The target was a TlpA family protein disulfide reductase from Pseudomonadota.

Target sequence: MNASRRIVLSLAAAGLAGRASAADLVPKINATLLDGTPYGTDTAKGKVLLVNFWATWCGPCREEMPAIEAYYQAHQAKGLEVLALSVDELADEPKVREAAQPFSFRVAMLKKAQLVGFTRVWRMPVSAVIDRQGRIVKQDWFAQPMLDAATLDPVILPLLQAS

Starting minibinder: QEPEATATLEREGGLLFLKVVVKPPDPHNQYAADFKFGGENEEEELRELEEMLRDIEQYPAFREFVEEVREMVRKARQ

In silico complex, binder last:
């Protein structure tokens, strides 16, 4: 059996009762895109960020990605950004690059990213949505039947229209 | 899609590492996670695993697999 992988932690940092407020739990993403460029919640501030968790071996993930791309193209000028975080093993990064080749949204390996304030991902596809102020407004979102304009519009459009 | 389920447990340095991948007959749902036991946050890791396994159990085809994973982890942890 090959050497084990360590789980990359996503932890919500919570203060104990009586000393912490919601402001102390600032969600953060620090990722390295496939092209080596740093990207994260600080870079996306002022924009609505859709974070999509996927894998090359996840059929339903792959099936919804063209709809996510179409949605990104339709709304990026209005302030939508998309980050697709692959849960693939680092050894499979070439497969991730190949699968992502048709898409223009941002892609990174989850195992090369740090997430603070997000719930653990154990099923896919799931997504999270971060508003223009950097707040998580939705997470562990398992959209049925899939992410597309019909499931994205009720969540994303109000956030894009808010100032 | 054809249902598939795998669980791999490895021991390294006094820690246990579990990898679970489940592809249910529902083509719109996939499961995958890595868990670490024997270190910090072991109780949280066990809780997250059980949450995942309970959701997988909704598929009759995986009920035996889920029990096998519970037993495998229980035995490895003593």
């Amino acid at each position: 059996m090959n050497a084990s992988r360590r789980i990359v932690l996503s932890l919500a940092a919570a203060g104990l009762a009586g000393r912490a407020s919601a402001a102390d739990l600032v969600p953060k993403i620090n990722a390295t895109l496939l092209d080596g460029t740093p990207y994260g919640t600080d870079t996306a501030k002022g924009k609505v960020l859709l974070v999509n968790f996927w894998a090359t071996w996840c059929g339903p993930c792959r099936e919804e990605m063209p709809a996510i791309e179409a949605y990104y193209q339709a709304h990026q000028a209005k302030g939508l950004e998309v980050l697709a975080l692959s849960v693939d093993e680092l050894a499979d990064e070439p497969k991730v690059r190949e699968a992502a080749q048709p898409f223009s949204f941002r892609v990174a390996m989850l195992k090369k990213a740090q997430l603070v304030g997000f719930t653990r991902v154990w099923r896919m596809p799931v997504s999270a949505v971060i508003d223009r102020q950097g707040r998580i407004v939705k997470q562990d979102w398992f959209a049925q039947p899939m992410l597309d304009a019909a499931t994205l519009d009720p969540v994303i459009l109000p956030l894009l229209q808010a100032s | 899609q054809e249902p598939e389920a795998t669980a791999t447990l490895e021991r390294e340095g006094g820690l246990l590492f579990l990898k679970v991948v489940v592809k249910p007959p529902d083509p719109h749902n996939q499961y995958a996670a890595d868990f670490k036991f024997g270190g910090e946050n072991e109780e949280e890791e066990l809780r997250e695993l059980e949450e995942m396994l309970r959701d997988i159990e909704q598929y009759p085809a995986f009920r035996e697999f889920v029990e096998e994973v519970r037993e495998m982890v229980r035995k490895a942890r003593q």

Nothing was measured in a laboratory: every structure and every effect described here was a computed prediction.

When M52->I was applied to the binder's first helix, predicted binding weakened. Isoleucine branches close to the backbone and suits a helix less well than methionine, but neither design could be placed reliably on the target, so the cause was unclear. The starting sequence remained the working design.

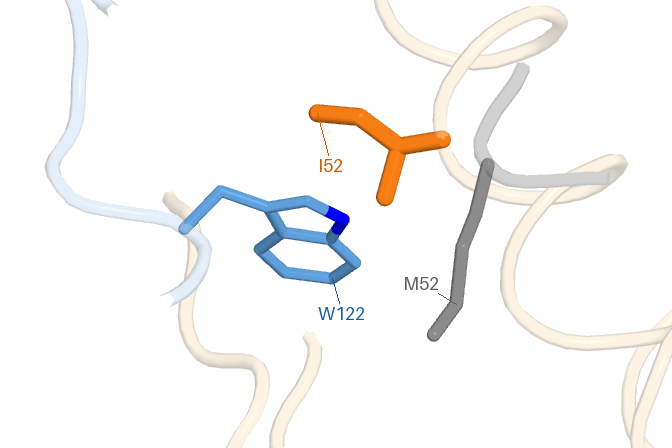
M52->I is shown with target W122, with the old side chain in gray, the new one in orange and the target residue in blue. These views use one predicted model apiece and draw its polar contacts as dashes; only those that persist from model to model count as bonds in the text.

Between the working design and the candidate carrying E10->D, neither emerged as the better predicted binder. The mutation shortened a side chain in the first strand while keeping its negative charge. The binding mode stayed uncertain, and E10 was retained.

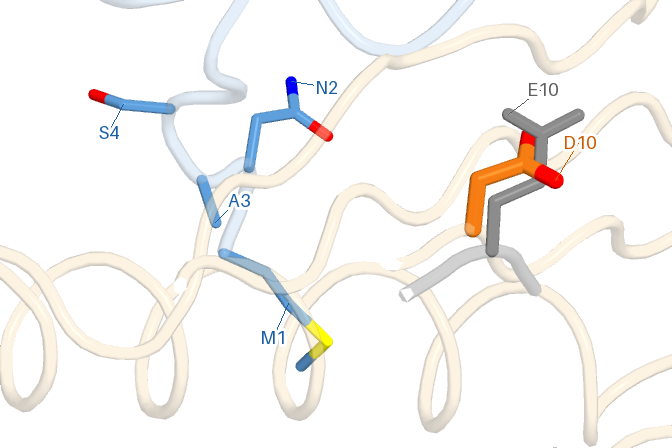
E10->D is shown with target M1, N2, A3 and S4.

After N41->Y, modelled binding was weaker. A small amide in a binder loop became a large aromatic ring, with no dependable contacts to explain the decline. The mutation was dropped.

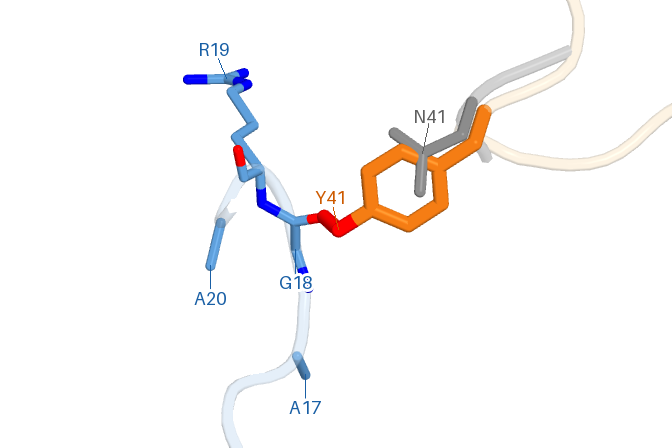
N41->Y is shown with target A17, G18, R19 and A20, with the old binder overlaid on the new pose.

Together, A33->S and N41->S were estimated to diminish binding. They put small hydroxyl side chains in the binder's third strand and a loop. The complex remained ill-defined, neither serine could be blamed individually, and both were discarded.

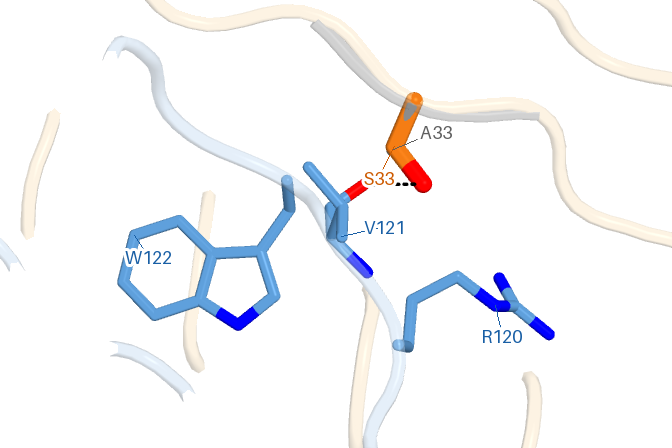
A33->S is shown with target R120, V121 and W122, with the old binder overlaid on the new pose.

With Y31->R in the third strand, the binder's hold on the target was expected to weaken. An aromatic ring gave way to a flexible, positively charged side chain, but there was no trustworthy interface in which to interpret the exchange. Y31 stayed.

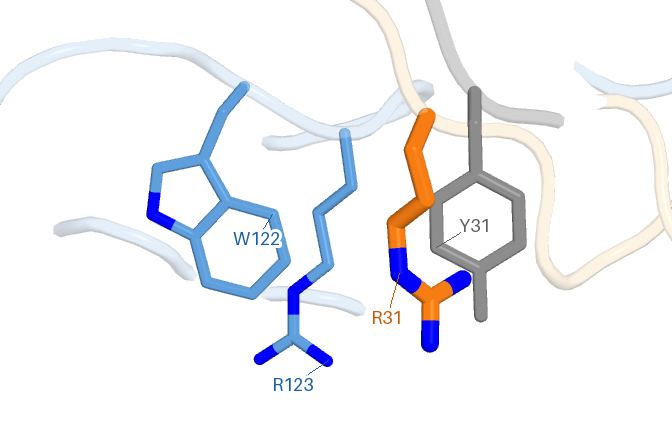
Y31->R is shown with target W122 and R123.

Of the working design and the candidate with E48->D and D55->L, the better predicted binder was the working design, which was kept. The binder's first helix had one acid shortened and another replaced by a hydrophobic residue. Neither design had a settled position on the target to reveal why this mattered.

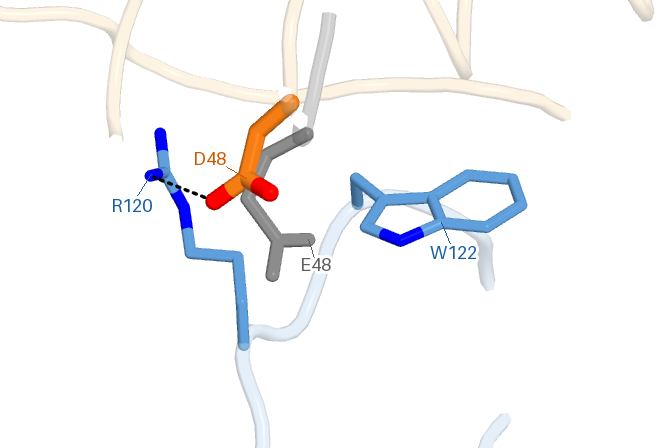
E48->D is shown with target R120 and W122.

Computed binding after K19->N and D34->W was weaker. The pair removed opposite charges from the binder's second and third strands and added a bulky indole. Contacts were again too uncertain to supply a reason, and neither mutation was kept.

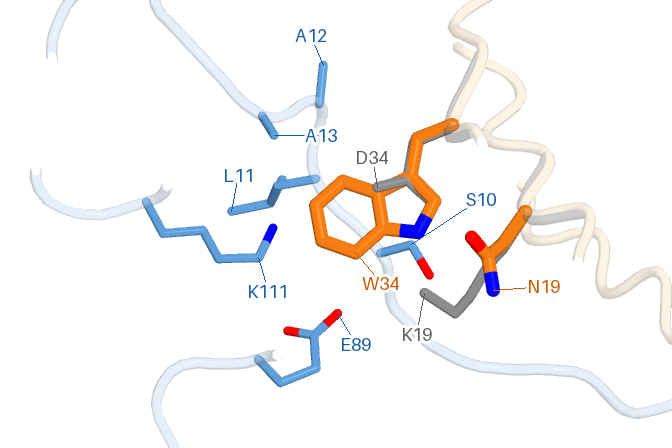
K19->N and D34->W are shown with target S10 to A13, E89 and K111, with the old binder overlaid on the new pose.

F17->V and E51->A together were estimated to boost binding greatly, and the binder now took up a well-defined position. Its V17, in the second strand, made no consistent target contact, while its A51, in the first helix, grazed target W122. Replacing a charged glutamate with a methyl group may have made room for that tryptophan, or the smaller valine may have adjusted the binder's own packing. The two effects could not be separated, and both mutations entered the working design.

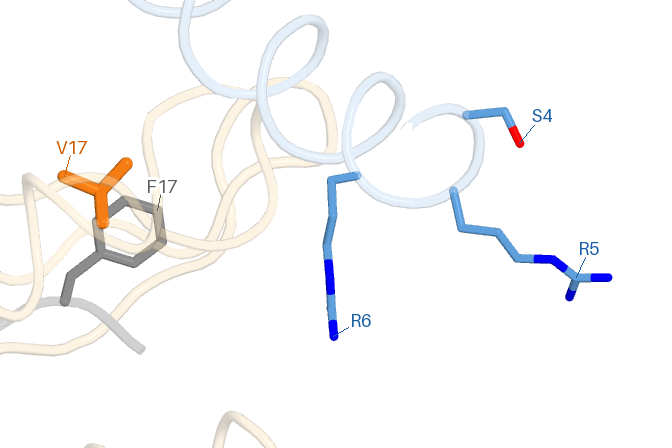
F17->V is shown with target S4, R5 and R6.

When K75->E was applied to the second helix, predicted binding strengthened greatly. Neither side chain had a lasting contact with the target, yet the binder shifted. Its D26 now lay against target P60, and its N29 met target R123 and hydrogen-bonded to the backbone of target M124. The charge reversal presumably acted indirectly, by a route the contacts did not reveal. It was carried forward.

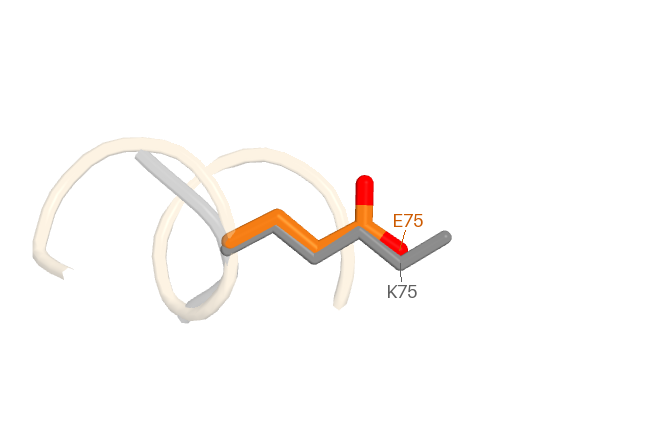
K75->E is shown with the old binder overlaid on the new pose and no target residue near enough to draw.

Between the N29->F candidate and the working design, the predictions favored the working design by a wide margin. The binder's loop asparagine had rested against target R123 and F142 and hydrogen-bonded to the target backbone at M124 and P125. Phenylalanine kept only the F142 contact. The binder moved, bringing its H28 against target F142 and P145 but parting its K23 from target W57 and its D26 from target P60. The ring was probably too bulky for this spot, and it was rejected.

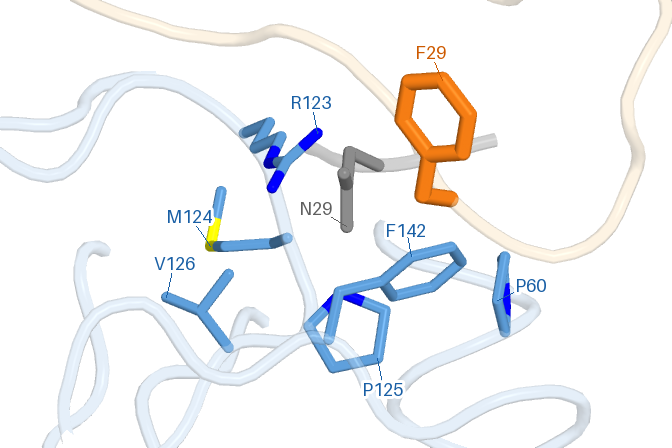
N29->F is shown with target P60, R123, M124, P125, V126 and F142.

After A33->W, modelled binding was far weaker. The alanine in the binder's third strand had nestled against target W122, whereas the candidate could no longer be placed with any certainty. A methyl group likely permitted a close approach that an indole obstructed. A33 was retained.

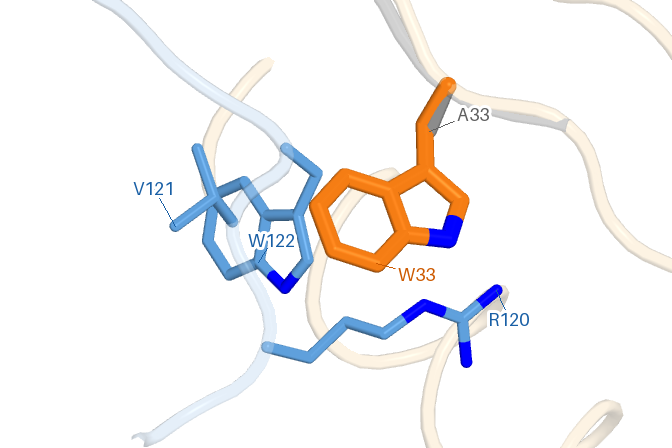
A33->W is shown with target R120, V121 and W122, with the candidate overlaid on the earlier design's pose.

N29->P was estimated to improve binding, and it joined the working design. Proline preserved the contacts with target R123 and F142, though not asparagine's hydrogen bonds. As the binder shifted, its D55 lost a salt bridge to target R123 and its M72 left target I7, so contacts alone did not explain the gain. Proline's compact ring may have stiffened the loop in a suitable shape. The hydrogen bonds appeared dispensable, which pointed to size or shape as phenylalanine's earlier problem.

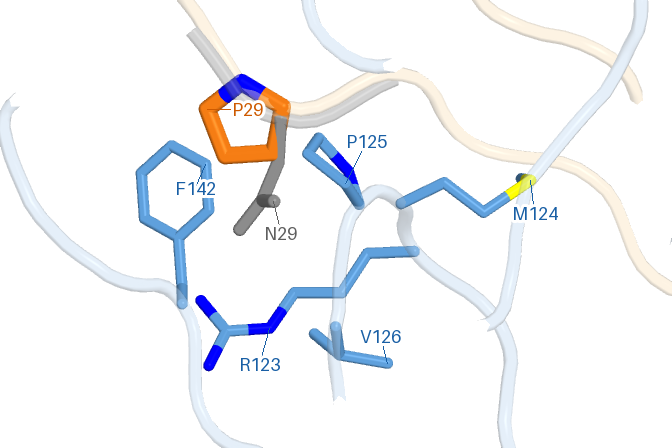
N29->P is shown with target R123, M124, P125, V126 and F142.

With D55->E in the first helix, binding was expected to stay about the same. Both acids lay against target W122, and the longer glutamate also formed a salt bridge with target R123 as the binder repositioned. Such ion pairs often yield little, because shedding water and ordering flexible side chains offset the attraction, and that may have applied here. D55 stayed.

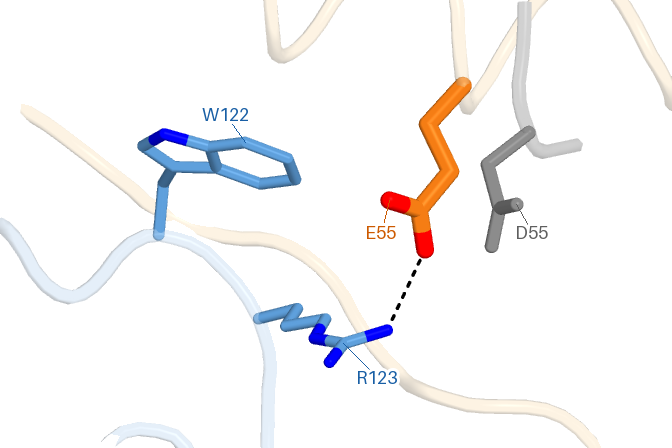
D55->E is shown with target W122 and R123.

Of the working design and the K19->S candidate, neither had a clear predicted advantage. The lysine in the binder's second strand had formed a salt bridge with target E89 while sitting near the like charge of target K111. Serine engaged neither, so an attraction and a repulsion may have been lost in roughly equal measure. K19 was kept.

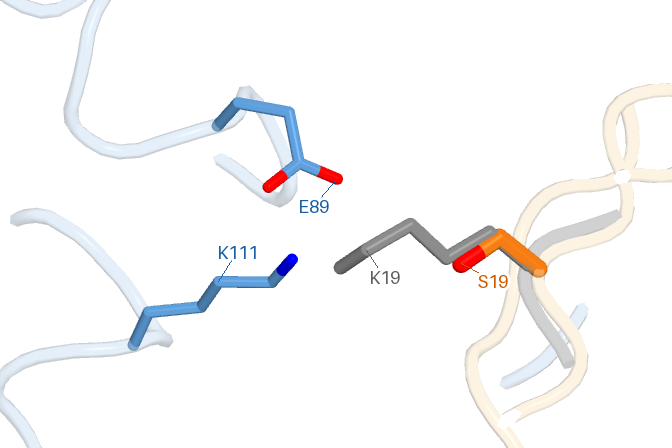
K19->S is shown with target E89 and K111.

Computed binding after the loop mutations H28->L and Q30->L was far weaker. Binder H28 had only brushed target P60, and L28 brushed both P60 and F142. Like the glutamine before it, binder L30 lay against target W57, C58 and P60 and shared a main-chain hydrogen bond with target M124.

The larger differences lay elsewhere. Binder K23 left target W57, binder D34 lost its salt bridge to target K111, and binder D26 approached the like charge of target E63. These costs apparently outweighed a restored bridge from binder D55 to target R123 and relief of the repulsion between binder K19 and target K111. Neither leucine could be singled out, and both were discarded.

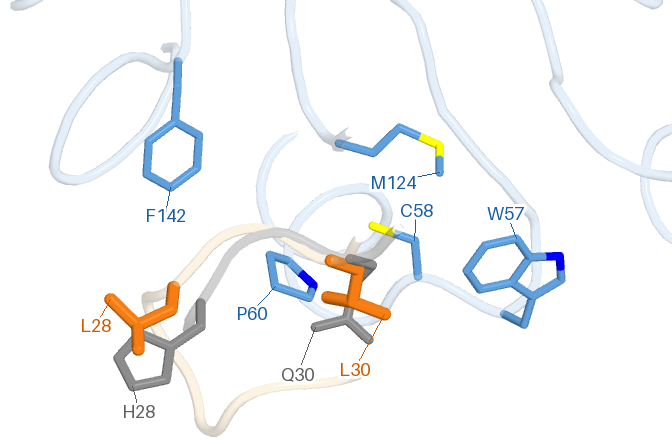
H28->L and Q30->L are shown with target W57, C58, P60, M124 and F142.

F35->E and E45->K together were estimated to diminish binding sharply. Target R120 had been held between binder F35, which leaned on it from the third strand, and binder E45, which formed a salt bridge from the first helix. In the shifted complex, binder K45 hardly reached that arginine, although binder E35 and E48 both paired with it. Meanwhile, target W122 lost its contact with binder A33 and its hydrogen bond to binder E48. The new salt bridges seemingly could not repay the disruption around the tryptophan, and the pair was rejected.

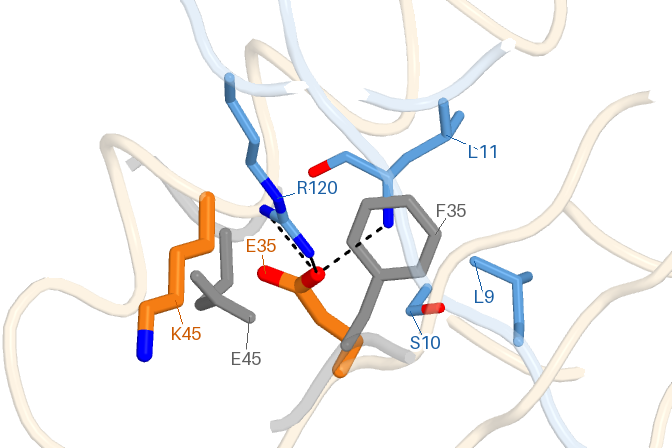
F35->E and E45->K are shown with target L9, S10, L11 and R120, with the old binder overlaid on the new pose.

The best design overall carried F17->V, N29->P, E51->A and K75->E. It had a confidently modelled interface and was predicted to bind far better than the starting sequence.

Final minibinder: QEPEATATLEREGGLLVLKVVVKPPDPHPQYAADFKFGGENEEEELRELEAMLRDIEQYPAFREFVEEVREMVREARQ

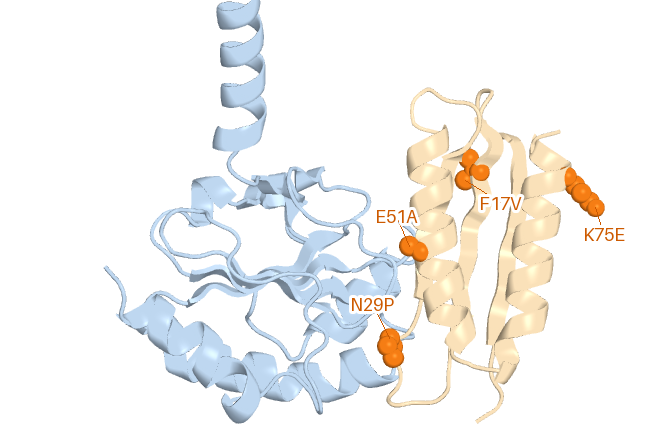
The whole final complex is shown with the target in pale blue, the binder in pale orange and the side chains that differ from the start as orange spheres.

The predictions favored a binder that fitted closely around target W122. Binder Y31, A33, A51, M52 and D55 surrounded that residue, E48 hydrogen-bonded to it, and A32 paired with its backbone. A small side chain appeared important at binder position 33 and possibly helpful at 51. Nearby, target R120 was accommodated by an aromatic residue at binder position 35 and acids at 45 and 48.

In the binder's loop, the predictions preferred a compact proline at 29, against target R123 and F142, with H28 and Q30 left in place. Binder V21, K23, Q30 and A32 covered target W57, binder D26 and Q30 met target P60, and binder D34 paired with target K111. Away from the interface, glutamate was favored over lysine at binder position 75, while valine at 17 was supported only in company with A51.

The predictions argued against bulky aromatics at binder positions 29 and 33, paired leucines at 28 and 30, and an acid at 35 combined with a base at 45. Gaining a salt bridge at binder position 55 or losing one at 19 made little computed difference, which suggested that a close fit around target W122 and W57 mattered more than an extra ion pair.